# Editing an antibody Fv against glycine cleavage system H protein

The target is the glycine cleavage system H protein from Paenibacillaceae, and the binder is an antibody Fv. The starting design has no reliably modelled position on the target. All structures and binding outcomes here are computed, not measured.

Target sequence: MEIVQEYKYSEGHIWVRIDGNRATIGLTDFAQEEFGIIVFIELPEVGEKLTAGEPLGSMESVKTVTELYAPLSGQVLDINRELGSNPGLINMSPYHKGWILTMALEDPSELDGLWDAARYEQTYAHE

Starting design: VH: QVQLKESGPGILQPSQTLSLTCSFSGFSDELRKSAFSWIRQPSGKGLEWLAHIGYLGRKKYNPSLKSRLKISKDTSNNQVFLKITSVDTADTATYYCVQRPRPYWGQGTSVTVSS VL: DIVLTQSPGSLAVSLGQRATISCRASESLQILKYILLHWYQQKPGQPPKLLIYRGDERESGIPDRFSGSGSRTDFTLTINPVEADDVATYYCQQILLVPLTFGAGTKLEIK

Folding the sequences together gives this model.
């Protein structure tokens, strides 16, 4: 399992990189391995409001369709437009080229509910 | 167990709007997490993918027809729809509804655009 | 767009012999170990029927005489032995990139 120690993590397999009042999010290496190769992804629009714990989008893999849950509340600032035509970037480069969106944080206190890398690894490493 | 059935007008004239419905039934809770595509096939010819609608309703279109296509769905009534505006004889084909990610095809509905 | 080139366009095979159908992609259809290509059989008046899922995984109910193989850009559907019920057109489909595309088809006949 590849992990980025500096990132925060949701129980829903979303990594979060914090940059001041902004966050970049994507799918973890563990989750992309479990879900299989992603062939379609549904992303929100720039400007859309996300609510922590509610769906932000969905992924269709070769195995199944599943929802992506927002790790934090706030407004979408940008989306990775390469994922529209090449969603397999999430599988090949989950922490880098496979980023999903950036957002402005509405409530920075929600960061306290995210997991550090150690907790995420301990929760999922043996599954 | 899952059944997909397409329906449409059969015959229409050039410049009209083609409206197609795909009704599906016999699905489990996992199948509610499905996405759908429309694919067409002119008689004696190959298959052409037209449109895709994701689980949450976001849409993708074949760029060659994008301005004329509208896909939508009504999950409460288990239906997926396709509209093609300004049809001409080149739109004559059998139209299929296909469930994804595991491709499951309906029986198809024949559409003829006659002048 | 990813172009799929099937060969041959048509094929006549004696009963009990092997049929080999090729599909070549303009770009690799392989991500990691996954092959993002399907094979279909279509008989006149019927919808396409899934034979091979993801390059080499036989669909439920499909006889062992159908097999898929290949990697990256070169894929093969093999029917061995060919039976009379196999008279049909065979299509490959890529599911890697939108627009999703199909090969032009290979017609199989019994000679």
């Amino acid at each position: 399992m590849e992990i980025v120690q500096e990132y925060k993590y949701s129980e829903g397999h979303i990594w979060v990189r914090i940059d001041g009042n902004r966050a970049t999010i994507g799918l973890t290496d563990f989750a992309q391995e479990e879900f299989g190769i992603i062939v379609f992804i549904e992303l929100p629009e720039v400007g859309e409001k996300l609510t922590a714990g509610e769906p932000l989008g969905s992924m269709e893999s070769v195995k199944t369709v599943t929802e992506l849950y927002a790790p934090l509340s706030g407004q979408v600032l940008d989306i990775n437009r390469e994922l529209g035509s090449n969603p397999g970037l999430i599988n090949m480069s989950p922490y880098h080229k496979g980023w999903i969106l950036t957002m402005a944080l509405e409530d920075p206190s929600e960061l306290d509910g995210l997991w550090d890398a150690a907790r995420y690894e301990q929760t999922y490493a043996h599954e | 167990q899952v059944q997909l059935k397409e329906s449409g007008p059969g015959i229409l004239q050039p410049s009209q709007t083609l409206s197609l419905t795909c009704s599906f039934s016999g699905f489990s809770d996992e199948l509610r997490k499905s996405a759908f595509s429309w694919i067409r096939q002119p008689s004696g010819k190959g298959l052409e993918w037209l449109a895709h609608i994701g689980y949450l309703g976001r849409k993708k279109y074949n760029p060659s027809l994008k301005s004329r296509l509208k896909i939508s769905k009504d999950t409460s009534n288990n239906q997926v729809f396709l509209k093609i505006t300004s049809v001409d004889t080149a739109d004559t084909a059998t139209y299929y509804c296909v469930q994804r990610p595991r491709p499951y095809w309906g029986q198809g509905t024949s559409v003829t655009v006659s002048s | 767009d990813i172009v799929l080139t099937q060969s041959p366009g048509s094929l006549a095979v004696s009963l009990g012999q092997r049929a080999t159908i090729s599909c070549r992609a303009s770009e690799s259809l392989q991500i990691l170990k996954y092959i993002l290509l399907h094979w279909y059989q279509q008989k006149p008046g019927q919808p396409p029927k899934l034979l091979i899922y993801r390059g080499d995984e036989r669909e439920s109910g499909i006889p062992d005489r159908f097999s898929g193989s290949g990697s990256r850009t070169d894929f093969t559907l093999t029917i061995n032995p060919v039976e009379a019920d196999d008279v049909a057109t065979y299509y490959c489909q890529q599911i890697l990139l939108v627009p999703l595309t199909f090969g032009a088809g290979t017609k199989l006949e019994i000679k």

Binder residues are marked VH or VL and numbered sequentially along each chain, not by an antibody numbering scheme. Each mutant is built from and compared with the current lead, initially the starting design.

## VH Ser34Val

Problem: Does VH Ser34Val improve predicted binding?

Solution: Yes, predicted binding goes up. With serine at this CDR-H1 position, the Fv has no dependable placement. With valine it gains one, and the new side chain just grazes Val65 on a target strand. So light a contact hardly explains the gain, though a larger, nonpolar residue may also steady the loop. This mutant becomes the current lead.

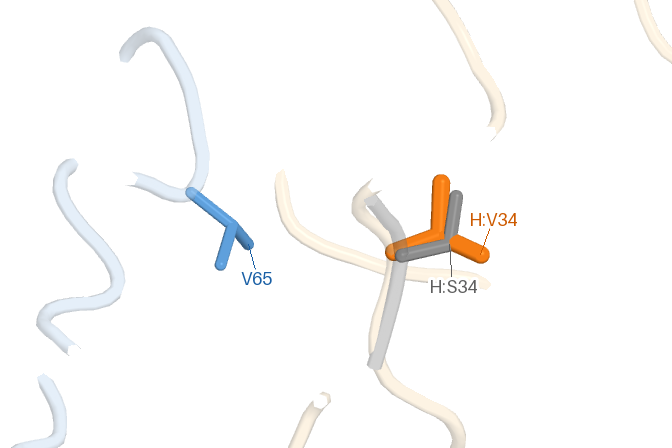
VH Ser34Val near target Val65, with the old side chain in gray, the new one in orange and target residues in blue. The close-ups each come from a single predicted structure, whose polar contacts are dashed; the text follows the consensus of the predictions, so the two can differ.

## VL Tyr34Phe

Problem: True or false: with VL Tyr34Phe, the Fv is predicted to bind less well than the current lead.

Solution: False; it is predicted to bind about as well. Either ring at this CDR-L1 position rests against target Ile37, suggesting that the hydroxyl adds little. VL Val98 and Leu100 pick up contact with target Phe40, without a clear benefit. The edit is not kept.

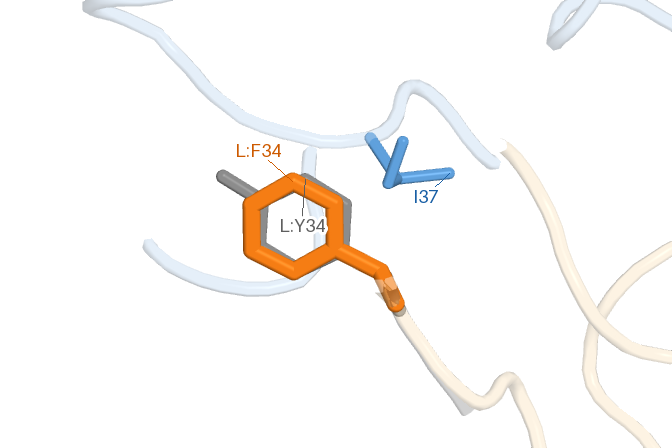
VL Tyr34Phe beside target Ile37.

## VH Leu56His + Arg58Leu

Problem: Does VH Leu56His + Arg58Leu retain less predicted affinity than the current lead?

Solution: Yes, far less, and the model can no longer place the Fv with confidence. In the lead, both CDR-H2 residues hydrogen-bond through their backbones to target Glu42. VH Leu56 lies against target Glu42, Gly57 and Ser58, while VH Arg58 bonds to the target's Leu43 backbone and forms a salt bridge with its Glu45. Histidine changes the shape and polarity at one position, and leucine removes the charge at the other. Either could be responsible, and both are dropped.

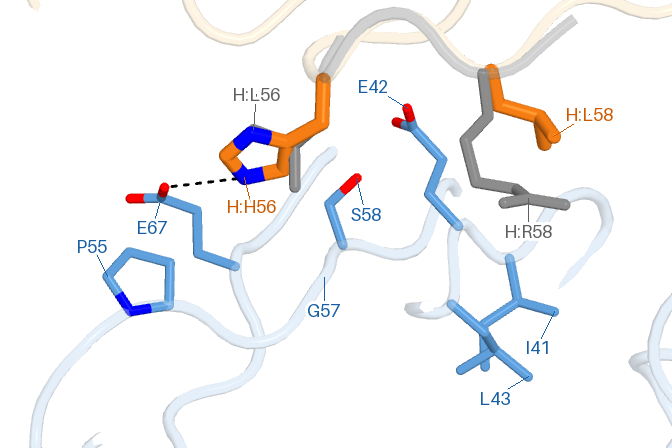
VH Leu56His + Arg58Leu with target residues including Glu42, Leu43, Gly57 and Ser58.

## VH Leu56Val

Problem: Is VH Leu56Val predicted to be a gain-of-affinity edit?

Solution: No, predicted affinity falls sharply, and the placement becomes uncertain. Valine is still hydrophobic, but it is shorter and branches next to the backbone. It probably cannot cover target Glu42, Gly57 and Ser58 as leucine does. Leucine stays.

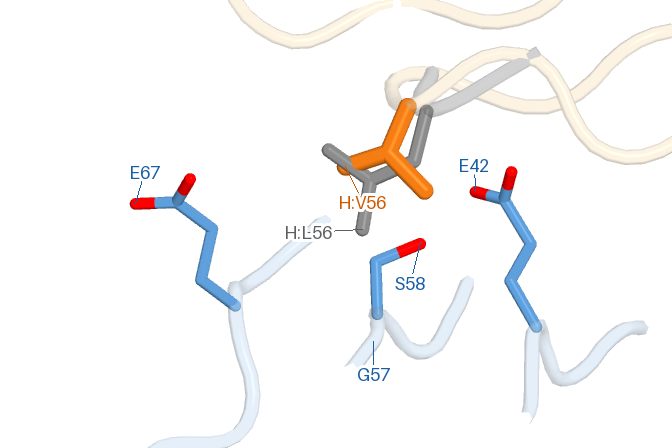
VH Leu56Val near target Glu42, Gly57, Ser58 and Glu67.

## VH Leu56Thr + VL Ile31Tyr

Problem: Does VH Leu56Thr + VL Ile31Tyr make the Fv bind better in the model?

Solution: No, modelled binding is far worse, with no trustworthy placement. Threonine shares valine's short, branched shape and may fit poorly for the same reason. In CDR-L1, VL Ile31 nestles against target Ile37 and Met92, where tyrosine could be too bulky, but its effect is not isolated. Neither edit is kept.

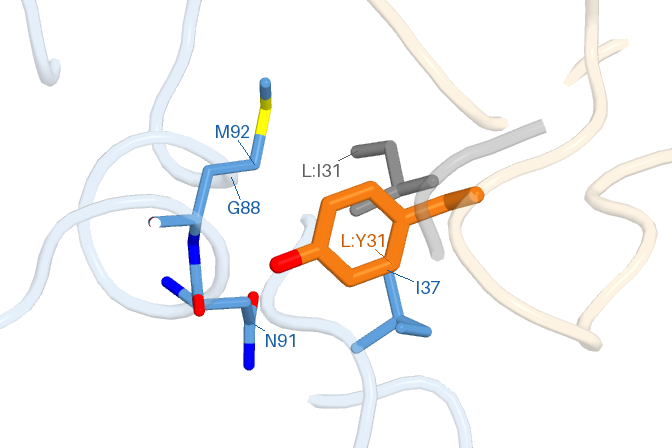
VL Ile31Tyr near target Ile37, Gly88, Asn91 and Met92.

## VH Val34Ala + Arg100Leu

Problem: True or false: VH Val34Ala + Arg100Leu is predicted to bind less well than the current lead.

Solution: True, predicted binding weakens, and the Fv loses its settled position. Alanine trims the side chain that brushes target Val65. In CDR-H3, leucine cannot replace the salt bridge from VH Arg100 to target Glu60 and offers that carboxylate no hydrogen bond. Both losses are plausible causes, and the lead is unchanged.

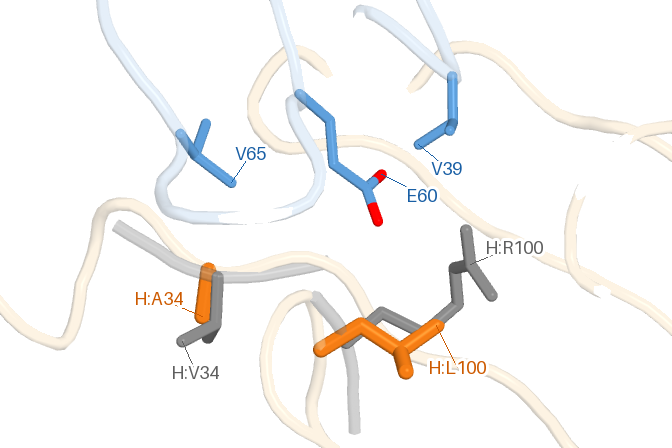
VH Val34Ala + Arg100Leu near target Val39, Glu60 and Val65.

## VH His52Thr + Gly57Arg

Problem: Does VH His52Thr + Gly57Arg retain less predicted affinity than the current lead?

Solution: Yes, much less, and no convincing placement emerges. In CDR-H2, VH His52 both leans on target Phe40 and hydrogen-bonds to target Glu60, and threonine is probably too short to do both. VH Gly57 makes a backbone hydrogen bond to target Glu42, perhaps in a conformation that arginine adopts poorly. The two effects cannot be separated, and both edits are discarded.

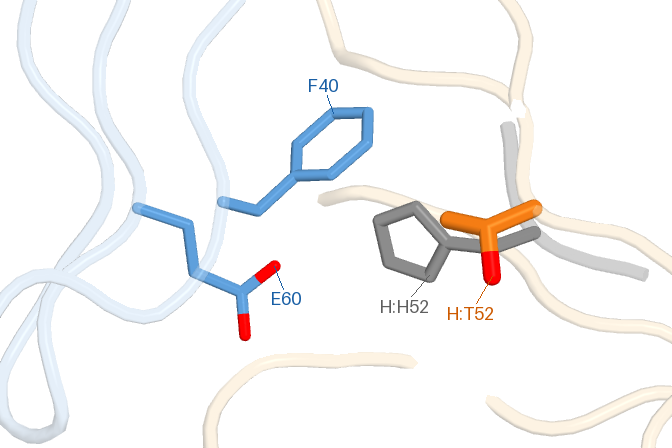
VH His52Thr beside target Phe40 and Glu60.

## VH Arg58Lys + Lys60Phe

Problem: Is VH Arg58Lys + Lys60Phe predicted to gain affinity?

Solution: Yes, predicted affinity improves greatly. In CDR-H2, VH Lys58 keeps the backbone bond to target Glu42 and the salt bridge to target Glu45, although arginine's contacts with target Leu43 disappear. VH Phe60 gives up lysine's hydrogen bond to the target's Gly84 backbone and sets an aromatic ring against target Phe40.

VH Trp49, VH Arg100 and VL Val98 now also meet that target ring. Burying it more fully is a plausible explanation, but neither edit can be credited alone. Both enter the current lead.

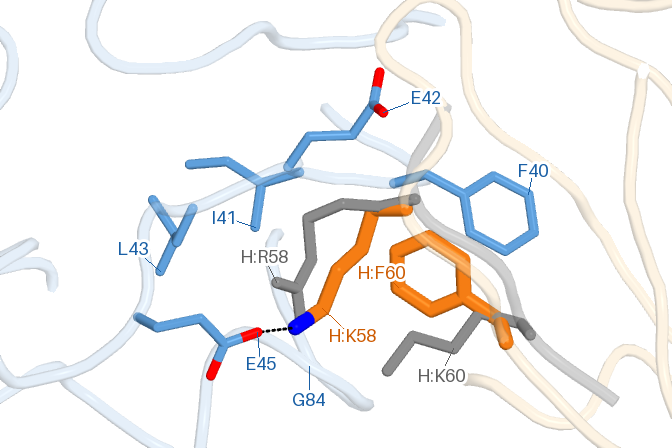
VH Arg58Lys + Lys60Phe with target Phe40, Glu42, Leu43, Glu45 and Gly84.

## VH Arg100Thr + VL Ile35Gln

Problem: Does VH Arg100Thr + VL Ile35Gln improve predicted binding?

Solution: Yes, it goes up. Threonine replaces the salt bridge to target Glu60 with a hydrogen bond and loses arginine's contact with target Phe40, so a positive charge seems unnecessary here. VL position 35, in CDR-L1, has no consistent target contact before or after.

Elsewhere, VH Lys58 bonds to the target's Leu43 backbone, VH Pro101 reaches target Val62 and VL Ile31 reaches target Gly88, while VL Tyr53 loses its bond to the target's Val62 backbone. The Fv may be seated better, though either edit could contribute. Both are carried forward.

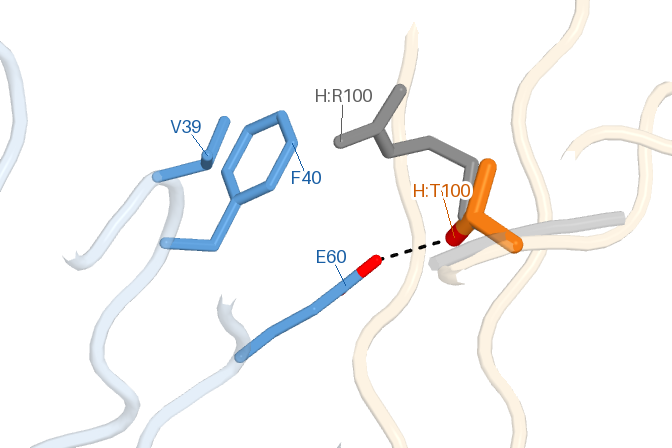
VH Arg100Thr near target Val39, Phe40 and Glu60.

## VH Leu56Ile + Pro101Ala

Problem: True or false: VH Leu56Ile + Pro101Ala is predicted to bind less well than the current lead.

Solution: True, predicted binding is weaker. Isoleucine preserves the contacts with target Glu42 and Gly57 but misses target Ser58. In CDR-H3, VH Pro101 fits against target Glu60 and the stretch from Val62 to Val65, whereas alanine has only a backbone hydrogen bond with target Lys63. VH Lys33 gains contact with target Glu67, but the packing lost at the edited sites probably outweighs this. The lead stays as it is.

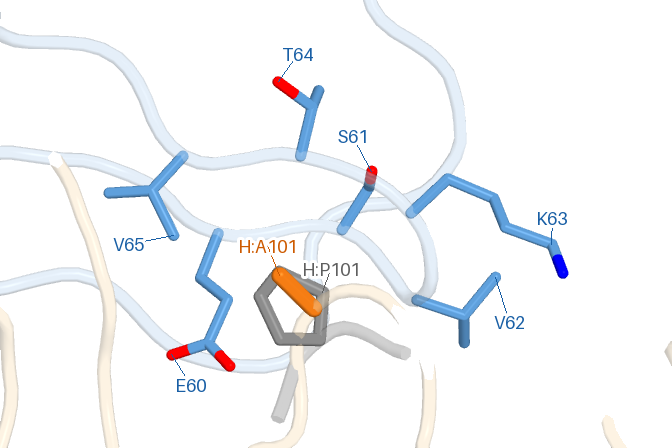
VH Pro101Ala beside the target stretch from Glu60 to Val65.

## VL Tyr34Phe

Problem: In the present background, does VL Tyr34Phe retain less predicted affinity than the current lead?

Solution: No, it retains about the same. Both rings again touch target Ile37, supporting the inference that the hydroxyl is dispensable. Tyrosine remains.

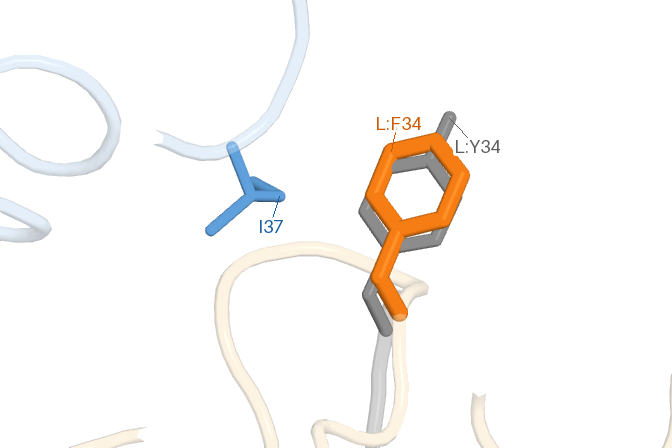
VL Tyr34Phe next to target Ile37.

## VH Leu56Arg

Problem: Is VH Leu56Arg predicted to be a gain-of-affinity edit?

Solution: No, it reduces predicted affinity. Arginine keeps leucine's contacts and adds a salt bridge to target Glu67. However, VH Lys58 loses its links to target Leu43 and Glu45, and VH Pro101 loses target Val62. The long, charged side chain may shift the Fv enough to cost more than it gains. The edit is dropped.

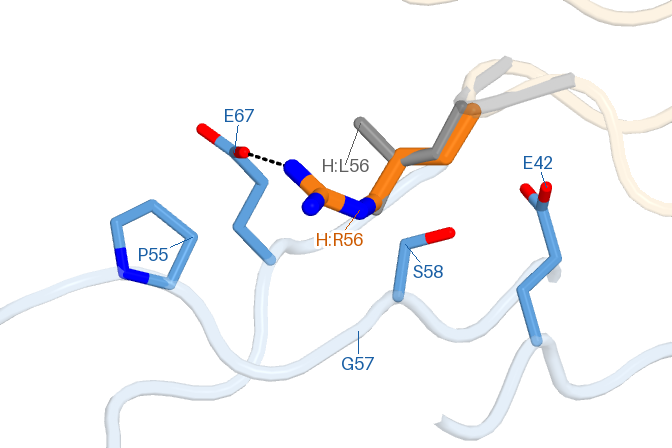
VH Leu56Arg near target Glu42, Gly57, Ser58 and Glu67.

## VH Tyr55Asn

Problem: Does VH Tyr55Asn make the Fv bind better in the model?

Solution: No, modelled binding is far worse. In CDR-H2, asparagine keeps the backbone bond to target Glu42 and contact with target Val65, but lacks tyrosine's contact with target Glu67. VH Trp49 also leaves target Phe40, and VH Lys58 lets go of target Leu43 and Glu45, although VL Tyr53 gains contacts with target Val62. The broad ring seems to help position the whole interface, and it stays.

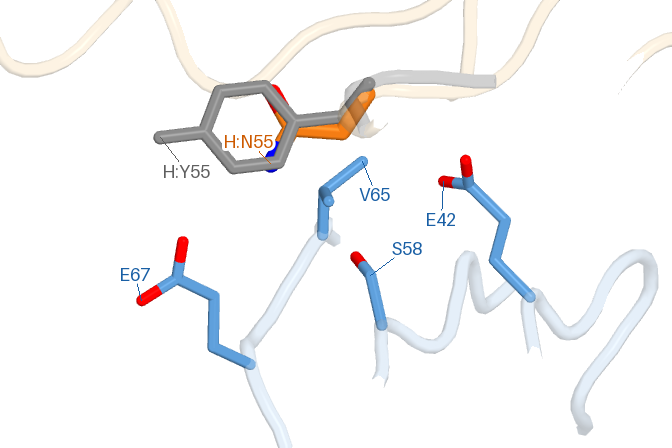
VH Tyr55Asn near target Glu42, Ser58, Val65 and Glu67.

## VH Thr100Lys + Pro101Asn

Problem: True or false: VH Thr100Lys + Pro101Asn is predicted to bind less well than the current lead.

Solution: True, and by a wide margin. Despite its charge, lysine forms no salt bridge to replace threonine's hydrogen bond with target Glu60. Asparagine only skims the target's Val62 to Val65 stretch, where proline fits closely. VH Lys33 loses target Val65, while VH Tyr55 gains a hydrogen bond to target Glu67. A looser CDR-H3 is the likely cause, though the blame cannot be divided. Neither edit is kept.

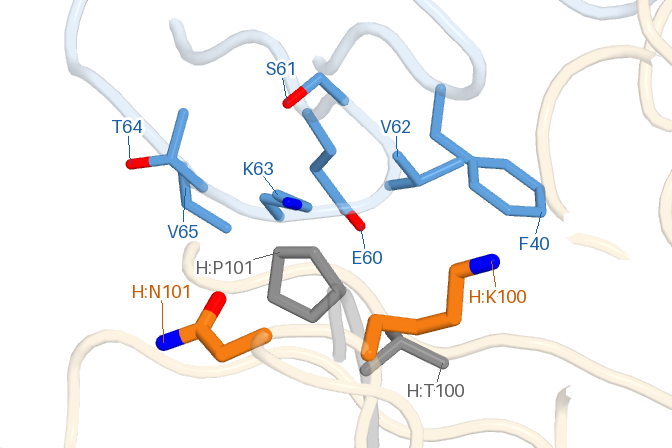
VH Thr100Lys + Pro101Asn with target Phe40 and the stretch from Glu60 to Val65.

## VL Leu100Gln

Problem: Does VL Leu100Gln retain less predicted affinity than the current lead?

Solution: No, it holds more. Both side chains at this CDR-L3 position lie against target Phe40, so the contacts do not explain the gain. This mutant becomes the current lead.

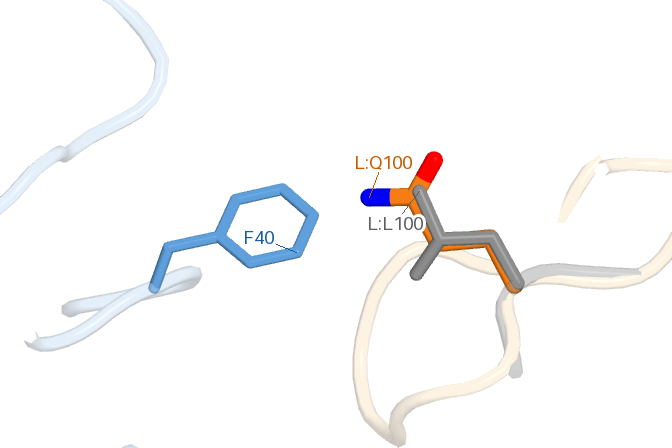
VL Leu100Gln beside target Phe40.

## The resulting design

The best design combines VH Ser34Val + Arg58Lys + Lys60Phe + Arg100Thr with VL Ile35Gln + Leu100Gln. It has a confidently modelled interface and is predicted to bind far better than the start.

Final design: VH: QVQLKESGPGILQPSQTLSLTCSFSGFSDELRKVAFSWIRQPSGKGLEWLAHIGYLGKKFYNPSLKSRLKISKDTSNNQVFLKITSVDTADTATYYCVQTPRPYWGQGTSVTVSS VL: DIVLTQSPGSLAVSLGQRATISCRASESLQILKYQLLHWYQQKPGQPPKLLIYRGDERESGIPDRFSGSGSRTDFTLTINPVEADDVATYYCQQILLVPQTFGAGTKLEIK

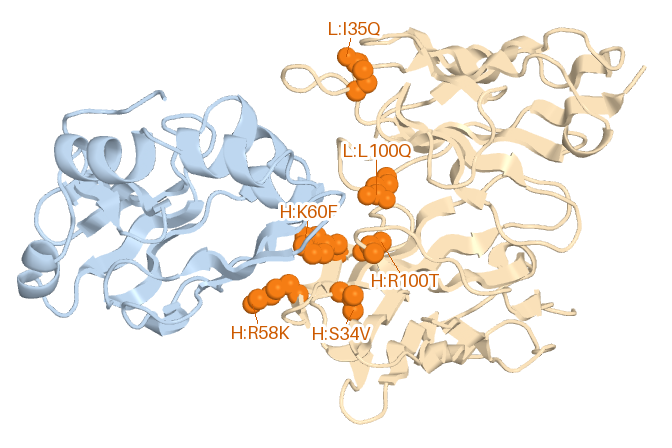
The final complex, with the target in pale blue, the binder in pale orange and side chains that differ from the start as orange spheres.

## What this target wants from a binder

The predictions favor surrounding target Phe40 with the rings of VH Trp49, His52 and Phe60, together with VL Val98 and Gln100. They also favor a CDR-H2 whose backbone, from VH Tyr55 to Lys58, hydrogen-bonds to target Glu42. That segment does best with a broad aromatic at 55 and leucine at 56, and the best design retains glycine at 57 and a positive charge at 58 for target Glu45.

Target Glu60 appears well served by hydrogen bonds from VH His52 and Thr100, with VH Pro101 fitted against the adjoining target loop and valine at VH 34. Target Ile37 is covered by VL Ile31, Leu36 and an aromatic at VL 34, where tyrosine and phenylalanine do about equally well.

The predictions argue against shrinking VH Tyr55 or replacing VH Leu56, even with a similar residue. Replacing VH Pro101 also looks risky, though it is only tested alongside other edits. Adding positive charge simply because a target glutamate is nearby is not favored either, since a new salt bridge can come at the expense of neighboring contacts.